The starting design is a nanobody that sits across helices and loops of its target, cytochrome c oxidase subunit 6B-like protein new16 from Sordariaceae. Every structure and effect described here is computed, with nothing measured in a lab.

Target sequence: MVLGLFEQSEADKRAAEVRAGTVAPTRSERQKCWMARDGYFACLDRNNIIDALKDEKAAAKACKAESAEFEKDCAAQWVTYFKKWRVQDIQKKARLKELEAQGAVRMDVNTDFKARE

Starting nanobody: EVQLVESGGGVVQPGRSLRLSCAASGFRIYGSGMHWVRQAPGKGLEWIGNIRIDESTNYNPSLKSLVTISRDDSTNTLYLQMNSLRAEDTAIYYCARDDTGLSTSISGLKYWGKGTLVTVSS

This is the structural model for those sequences.
């Protein structure tokens, strides 16, 4: 049990450093963050919550476990970034669907970035 | 202070490949959107592509089959691999940081390197 306590303490220290953004996460740590992000976003989808930052109370109530895992496994600034990015992605997809319904074709449909200045 | 320093430019024959590097300091590249942009002589800026924090990439559709963007988080370095180079690929190549990761145009890219010149000589 003593070795287990030391390993748990070191793992807790590492996780805190990753959450704080003071160390570069390993590829495994990034993948764990991305899986937790996807689990949280799937929960938001099931509960019809688009903007988790705006609807914070509803998101926290509906997706408590998923939010906790997401916040545990990812740097804090990346939790906020991914929430904002999700809103942007949903809005982009909705706008594209509207344009396609009107018969329009977007020149940059496979990119979220304007290619020329 | 945020600094971006491109390297690896030079004169290269058509059909060859070239890898450019962008050494970042003052921030962690795994925490930002990172972009490559080029400017051919006498022309405007042309966005090449980006890499997001989750390592997903987007490319200018006209260049997609010719370029690959990657990064090495341990050395804080961004890379651009270019293949099958042609004379029209002659340009100054810049790396740029999107500190929000949410920018949708070149004008939203706040931090830029000095650029590295690539000359493709036929």
């Amino acid at each position: 049990m003593v070795l287990g306590l030391f390993e748990q303490s070191e793992a807790d220290k590492r996780a805190a450093e990753v959450r704080a953004g003071t160390v570069a996460p390993t590829r495994s740590e990034r993948q764990k963050c991305w899986m937790a992000r996807d689990g949280y976003f799937a929960c938001l989808d099931r509960n019809n919550i688009i903007d988790a930052l705006k609807d914070e109370k509803a998101a926290a109530k509906a997706c408590k476990a998923e939010s906790a895992e997401f916040e545990k496994d990812c740097a804090a600034q990346w939790v906020t970034y991914f929430k904002k990015w999700r809103v942007q992605d949903i809005q982009k997809k909705a706008r594209l669907k509207e344009l396609e319904a009107q018969g329009a074709v977007r020149m940059d449909v496979n990119t979220d970035f304007k290619a020329r200045e | 202070e945020v600094q971006l320093v491109e390297s690896g430019g030079g004169v290269v024959q058509p059909g060859r490949s070239l890898r450019l590097s962008c050494a970042a300091s003052g921030f962690r590249i795994y925490g930002s959107g990172m972009h490559w942009v080029r400017q051919a002589p006498g022309k405007g800026l042309e966005w090449i592509g980006n890499i997001r924090i989750d390592e997903s990439t987007n490319y200018n559709p006209s260049l997609k089959s010719l370029v690959t963007i990657s990064r090495d988080d341990s050395t804080n370095t961004l890379y651009l691999q270019m293949n099958s180079l042609r004379a029209e690929d002659t340009a100054i190549y810049y790396c740029a940081r999107d500190d929000t990761g949410l920018s949708t145009s070149i004008s939203g890219l706040k931090y830029w390197g000095k650029g590295t010149l690539v000359t493709v000589s036929s």

Numbering runs sequentially along each chain, without an antibody scheme. The binder's Tyr30, in CDR1, lies on target loop residues 23 to 25. Its Ile53 and Asp54 in CDR2 and Leu102 in CDR3 meet an aromatic target helix bearing Trp78, Tyr81, Phe82 and Trp85. Its His35, framework residues Glu46 and Trp47, and part of CDR3 hold the target's tail, Phe113 to Glu117. Each mutant is compared with the baseline, the best design so far.

Q: Binder His35 and Ile106 rest on target Phe113 and Glu117, respectively. Does His35Asp + Ile106Leu reduce predicted affinity?

A: Yes, it does, and the baseline stays. No reliable pose emerges, so contacts cannot show which change is responsible.

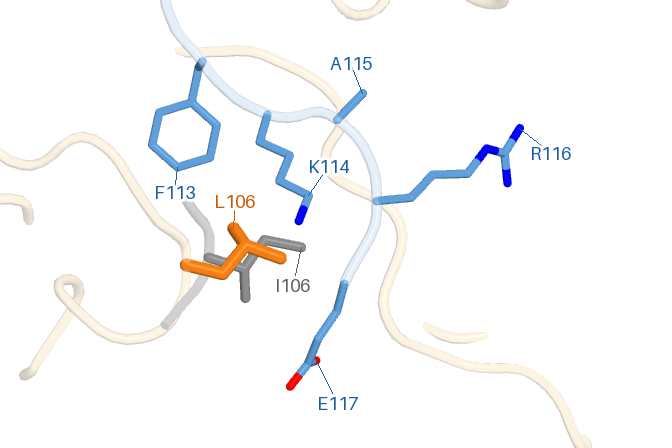
Ile106Leu is laid onto the earlier pose near target Phe113 and Glu117, with the old side chain gray, the new one orange and target residues blue. Throughout, dashed lines are the polar contacts of just the one model drawn; a bond that most other predictions lack is treated as absent in the text.

Q: Binder Ile53 touches target Trp78 and Tyr81, while binder Asp54 meets target Trp34 and Phe82 and pairs with Arg37. Is predicted complex formation favoured or disfavoured by Ile53Pro + Asp54Glu?

A: Favoured, and both changes enter the baseline. Pro53 keeps target Tyr81, while Glu54 hydrogen-bonds to that tyrosine and lies against it and Phe82. The new bond may help outweigh lost salt bridges to target Arg37 and Asp112, though neither change is tested alone here.

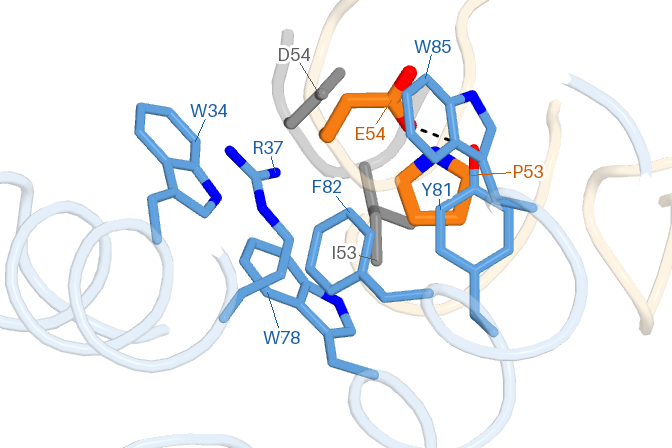
Ile53Pro + Asp54Glu is shown with target Trp78, Tyr81 and Phe82.

Q: Binder Glu54 bonds to target Tyr81 and touches Phe82. What is the expected effect of Glu54Asp on binding?

A: It is expected to diminish binding greatly, and no dependable pose remains. Pro53 alone therefore does not explain the previous gain. Next to proline, the shorter acid probably cannot reach target Tyr81.

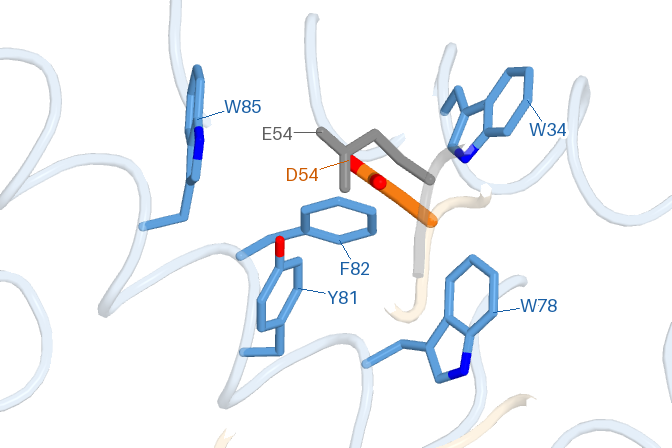
Glu54Asp is shown with target Tyr81 and Phe82.

Q: Binder Tyr30 hydrogen-bonds to the backbone of target Val23 and touches that residue, Ala24, Pro25 and Trp78. True or false: Tyr30Phe would cost some predicted binding.

A: False; predicted binding improves, and Phe30 is carried forward. The hydroxyl's bond goes, but the ring keeps its neighbours and adds target Gly21. Binder Arg28 gains a bond to the backbone of target Thr22, and binder Glu55 meets target Trp34. A plain ring may settle better on this largely nonpolar patch.

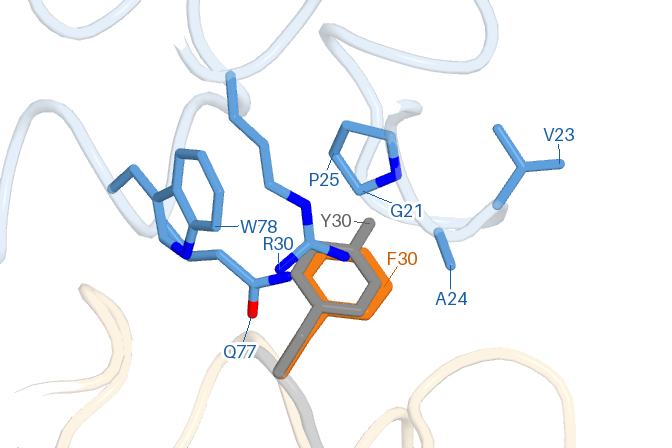
Tyr30Phe is shown with target Gly21, Val23, Pro25 and Trp78.

Q: Binder Glu54 bonds to target Tyr81, and binder Leu102 nestles among target Tyr81, Lys84, Trp85 and Gln88. Does Glu54Asp + Leu102Gly lower modelled affinity?

A: Yes, sharply, and the binder cannot be placed reliably. Glu54Asp is already damaging alone, so the glycine's share is unclear.

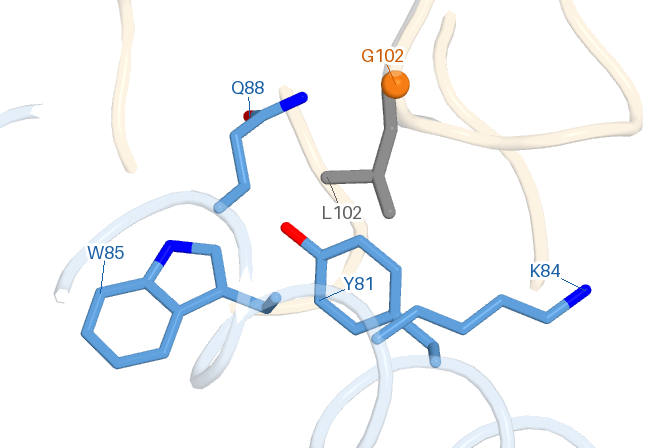
Leu102Gly is laid onto the earlier pose beside target Tyr81, Lys84, Trp85 and Gln88.

Q: Binder Gly31 only grazes target Gln77 and Trp78. Does Gly31Leu favour or disfavour the modelled complex?

A: It favours it, and Leu31 joins the baseline. The leucine rests against target Gly21 and Gln77, probably filling space between loop and helix, although binder Thr104 loses touch with target Asp112.

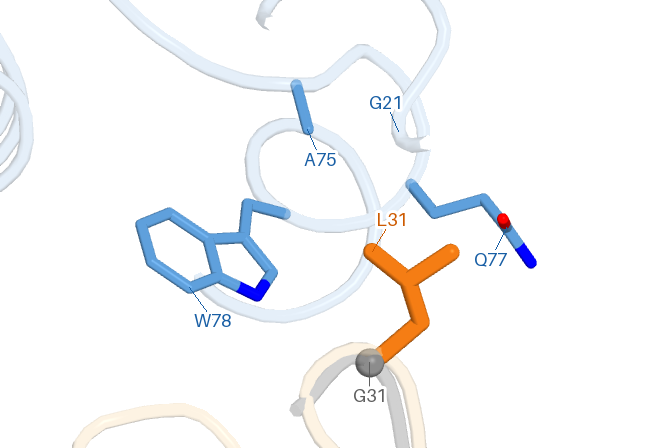
Gly31Leu is shown with target Gly21, Gln77 and Trp78.

Q: Binder Leu31 spans target Gly21 and Gln77. How is Leu31Asp expected to affect binding?

A: It is expected to weaken binding severely. Asp31 hydrogen-bonds to target Trp78, but binder Arg28 and Phe30 lose their hydrogen bonds, and Phe30 leaves target Val23. A charge here seems to unsettle CDR1.

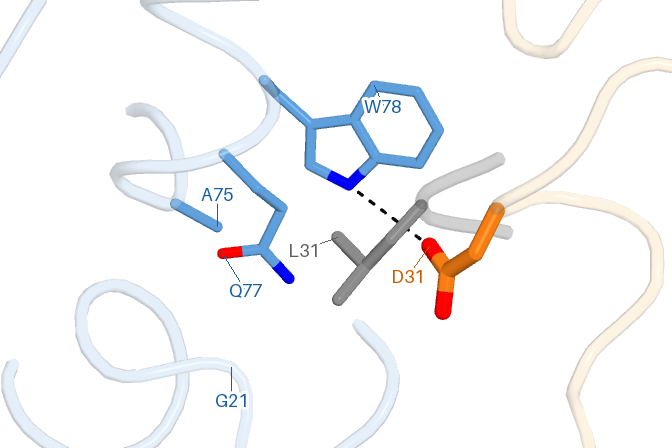
Leu31Asp is shown with target Gly21, Gln77 and Trp78.

Q: Binder Glu54 engages target Tyr81 and Phe82, while binder Ser107 brushes target Glu117. True or false: Glu54Met + Ser107Tyr would sacrifice predicted binding.

A: True, and the predicted loss is large. Met54 keeps only target Phe82, Tyr107 finds no steady partner, and binder Glu46 and Arg52 release target Arg116 and Gln88. Methionine's missing bond to target Tyr81 is a plausible cause, but Tyr107 may contribute.

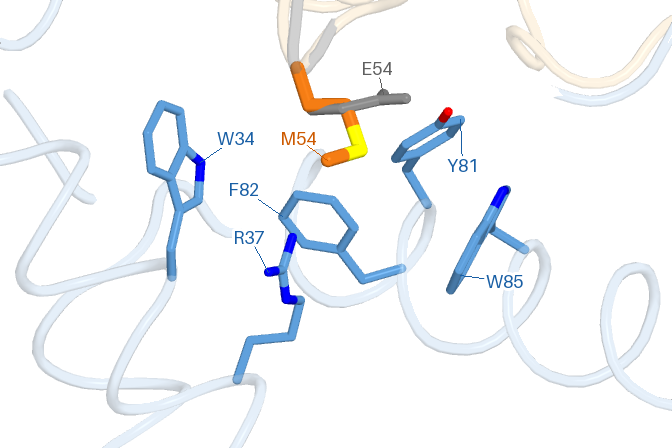
Glu54Met is shown with target Tyr81 and Phe82.

Q: Binder Arg28 bonds to the backbone of target Thr22, and binder Ser105 skims target Phe113, Lys114 and Glu117. Does Arg28His + Ser105Phe reduce computed affinity?

A: Yes, it reduces it. His28 loses the bond, perhaps for lack of reach. Phe105 lies against target Glu117, but binder Glu46 loses its salt bridge to target Arg116. Either change could be responsible.

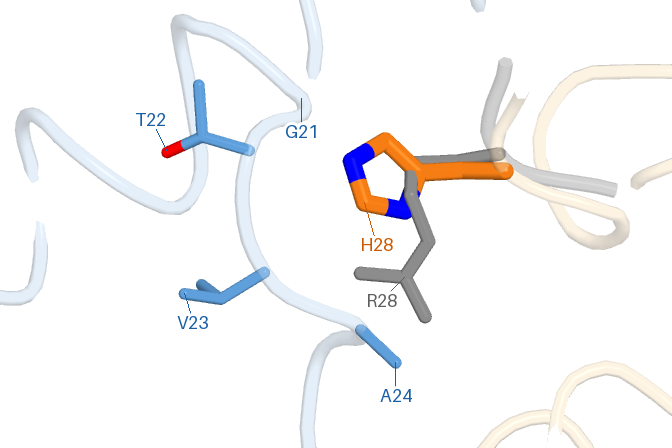
Arg28His is shown with target Gly21 and Thr22.

Q: Binder Arg52 hydrogen-bonds to target Gln88, and binder Ser105 skims the target's tail. Is predicted association favoured or disfavoured by Arg52His + Ser105Asp?

A: Disfavoured. His52 only grazes target Tyr81 and Asp112, while Asp105 contacts target Lys114. Losing the long arginine's bond may matter, though this pair cannot establish that.

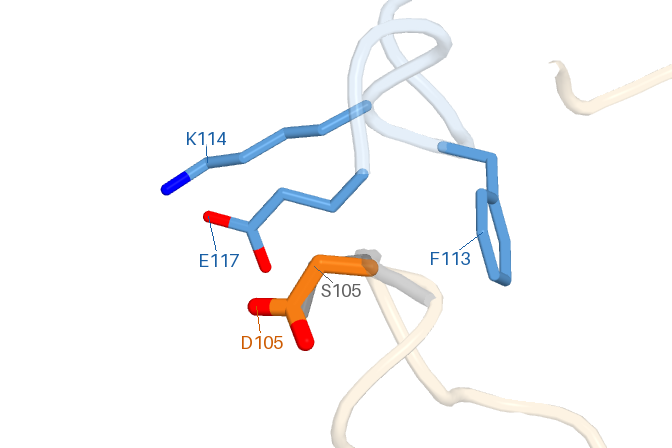
Ser105Asp is shown with target Phe113, Lys114 and Glu117.

Q: Binder Leu102 sits among target Tyr81, Lys84, Trp85 and Gln88, with its backbone bonded to the last. What should Leu102Gly alone do to predicted binding?

A: Binding is expected to fall steeply, with no trustworthy pose. Glycine removes the nonpolar side chain and may also loosen CDR3, which suggests that Leu102 is an anchor.

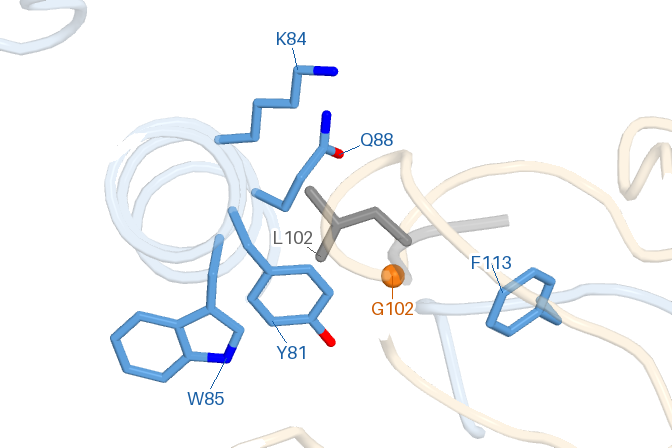
Leu102Gly is shown with target Tyr81, Lys84, Trp85 and Gln88.

Q: Binder Gly101 and Ser103 lightly touch target Tyr81 and Phe113, respectively. True or false: Gly101Ala + Ser103Asp would cost modelled binding.

A: True, a great deal. Ala101 presses on target Tyr81 and Asp103 stays peripheral, while binder Glu46 and Trp47 lose their bonds to target Arg116 and Ala115. Either change may reshape CDR3 and shift the target's tail.

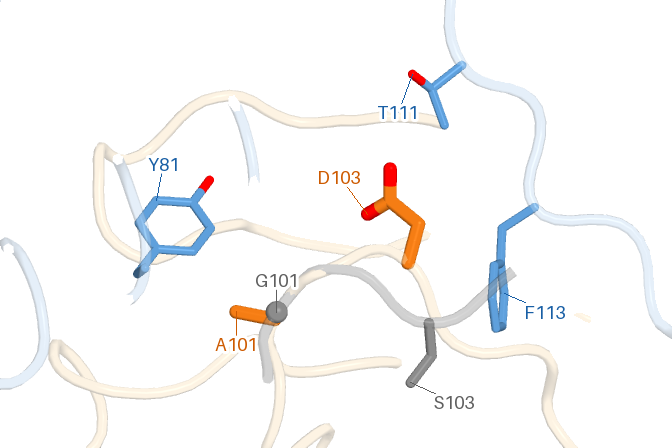
Gly101Ala + Ser103Asp is shown with target Tyr81, Thr111 and Phe113.

Q: Binder Gly101 and Ser107 just reach target Tyr81 and Glu117, respectively. Does Gly101Met + Ser107Arg lower predicted affinity?

A: Yes, it lowers it. Met101 meets target Tyr81, Arg107 has no stable partner, and binder Arg28, Arg52 and Leu102 lose hydrogen bonds. Both mutants replacing Gly101 fare poorly, hinting at crowding, but neither isolates it.

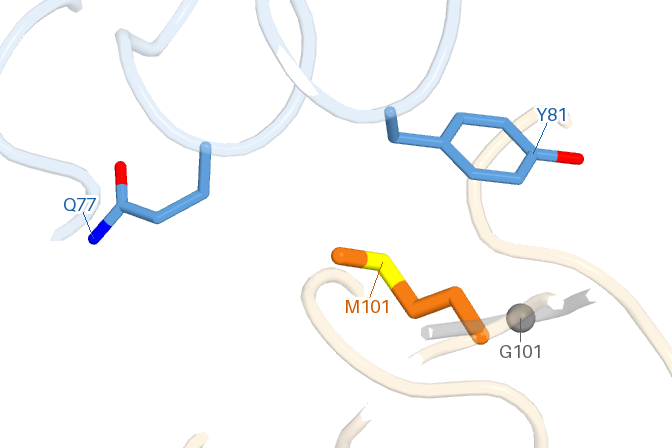
Gly101Met is shown with target Gln77 and Tyr81.

Q: Binder Ser105 borders target Phe113, Lys114 and Glu117. Does Ser105Asp alone favour or disfavour complex formation?

A: Neither; predicted formation is about the same, and the baseline keeps serine. Asp105 only brushes the target's tail. This points to Arg52His as the likelier liability in the earlier pair.

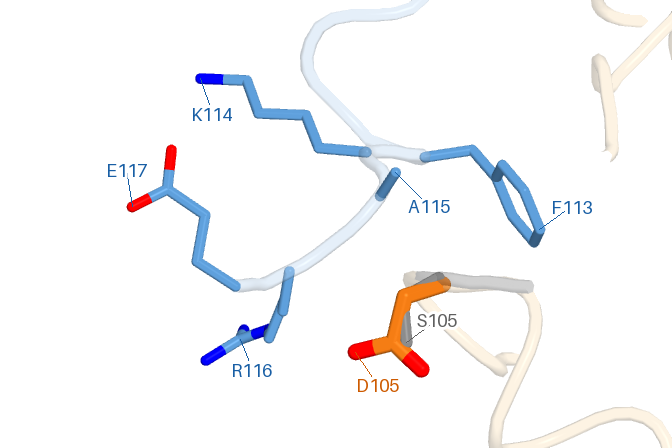
Ser105Asp is shown with target Phe113, Lys114 and Arg116.

Q: Binder Ile106 lies against target Phe113 and Glu117. What effect is expected from Ile106Leu alone?

A: Essentially no effect on binding is expected, and isoleucine stays. The similarly nonpolar Leu106 retains target Phe113. That implicates His35Asp in the first mutant, although the baseline differs.

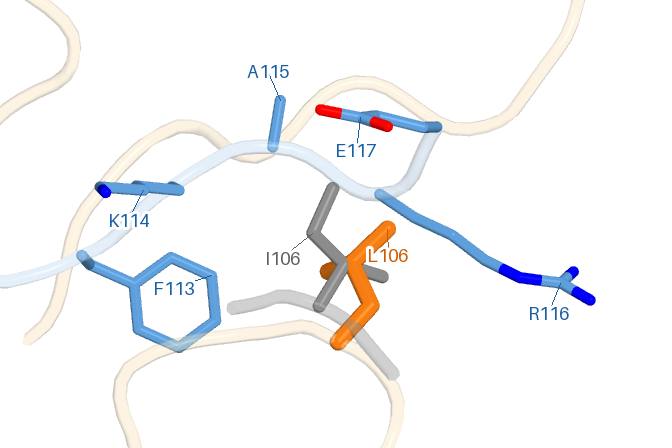
Ile106Leu is shown with target Phe113 and Glu117.

Q: Binder Pro53 now touches target Trp78 and Tyr81. True or false: Pro53Leu would give up some predicted binding.

A: False; predicted binding is roughly retained, and proline stays. Leu53 covers the same two rings despite some shifts in nearby contacts, so nonpolar contact seems to matter more than proline's rigidity.

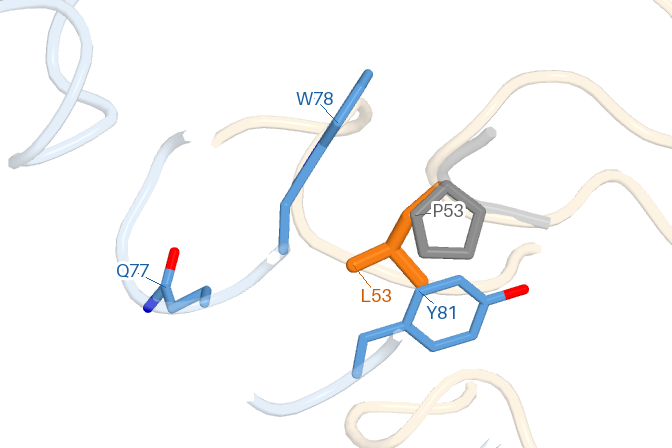
Pro53Leu is shown with target Trp78 and Tyr81.

Q: Binder Glu54 hydrogen-bonds to target Tyr81 and rests on it and Phe82. Does Glu54Leu reduce computed affinity?

A: Yes, greatly. Leu54 touches both rings but cannot make the hydrogen bond. The binder also loses its bonds to target Gln88 and its salt bridge to target Arg27. Since aspartate and the methionine-containing mutant also fare badly, this position appears to need both reach and a polar tip.

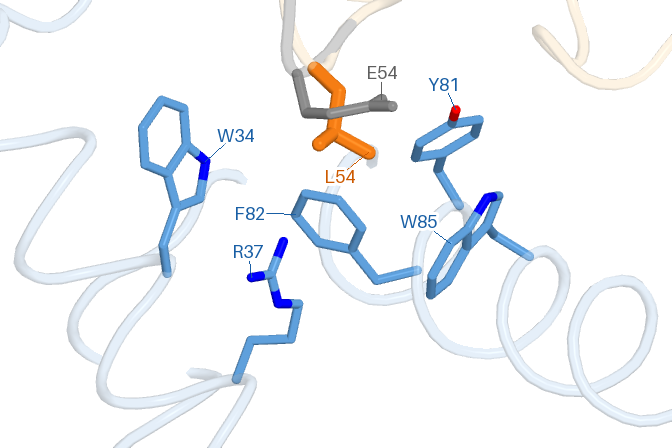
Glu54Leu is shown with target Tyr81 and Phe82.

The best design overall carries Tyr30Phe + Gly31Leu + Ile53Pro + Asp54Glu. It is predicted to bind far better than the start, with a confidently modelled interface.

Final nanobody: EVQLVESGGGVVQPGRSLRLSCAASGFRIFLSGMHWVRQAPGKGLEWIGNIRPEESTNYNPSLKSLVTISRDDSTNTLYLQMNSLRAEDTAIYYCARDDTGLSTSISGLKYWGKGTLVTVSS

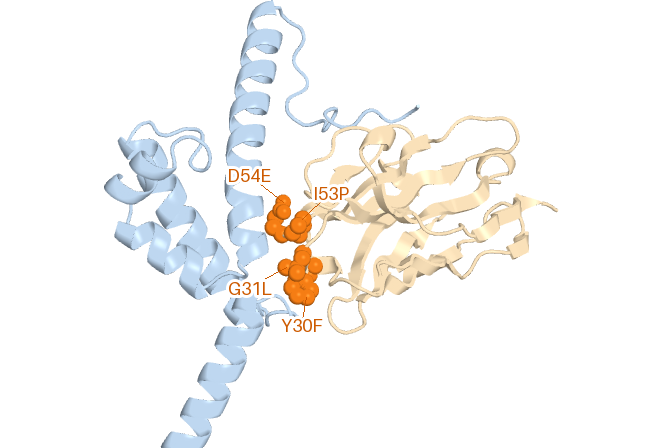
The whole final complex shows the target in pale blue and the binder in pale orange, with side chains that differ from the start as orange spheres.

The predictions favour a binder that holds three parts of this target. At the target loop around Val23 and nearby Gln77 and Trp78, they prefer a nonpolar ring at binder position 30 and leucine at 31, with binder Arg28 bonding to the loop's backbone.

On the target's helices, they favour glutamate at binder position 54, leucine at 102, a nonpolar residue such as proline or leucine at 53, and probably arginine at 52. Binder Glu55 and Asp73 supply acids for the basic patch of target Arg27 and Arg30.

Along the tail, the favoured design surrounds target Phe113 with binder His35, Trp47, Ile106 and Leu109, pairs binder Glu46 with target Arg116, and keeps the backbone bonds of binder Trp47 and Thr104. Ser105Asp and Ile106Leu are tolerated without predicted gain.

In the binder, the predictions argue against aspartate at 31, a shorter or nonpolar residue at 54 and glycine at 102, and less certainly against aspartate at 35 or added bulk at 101.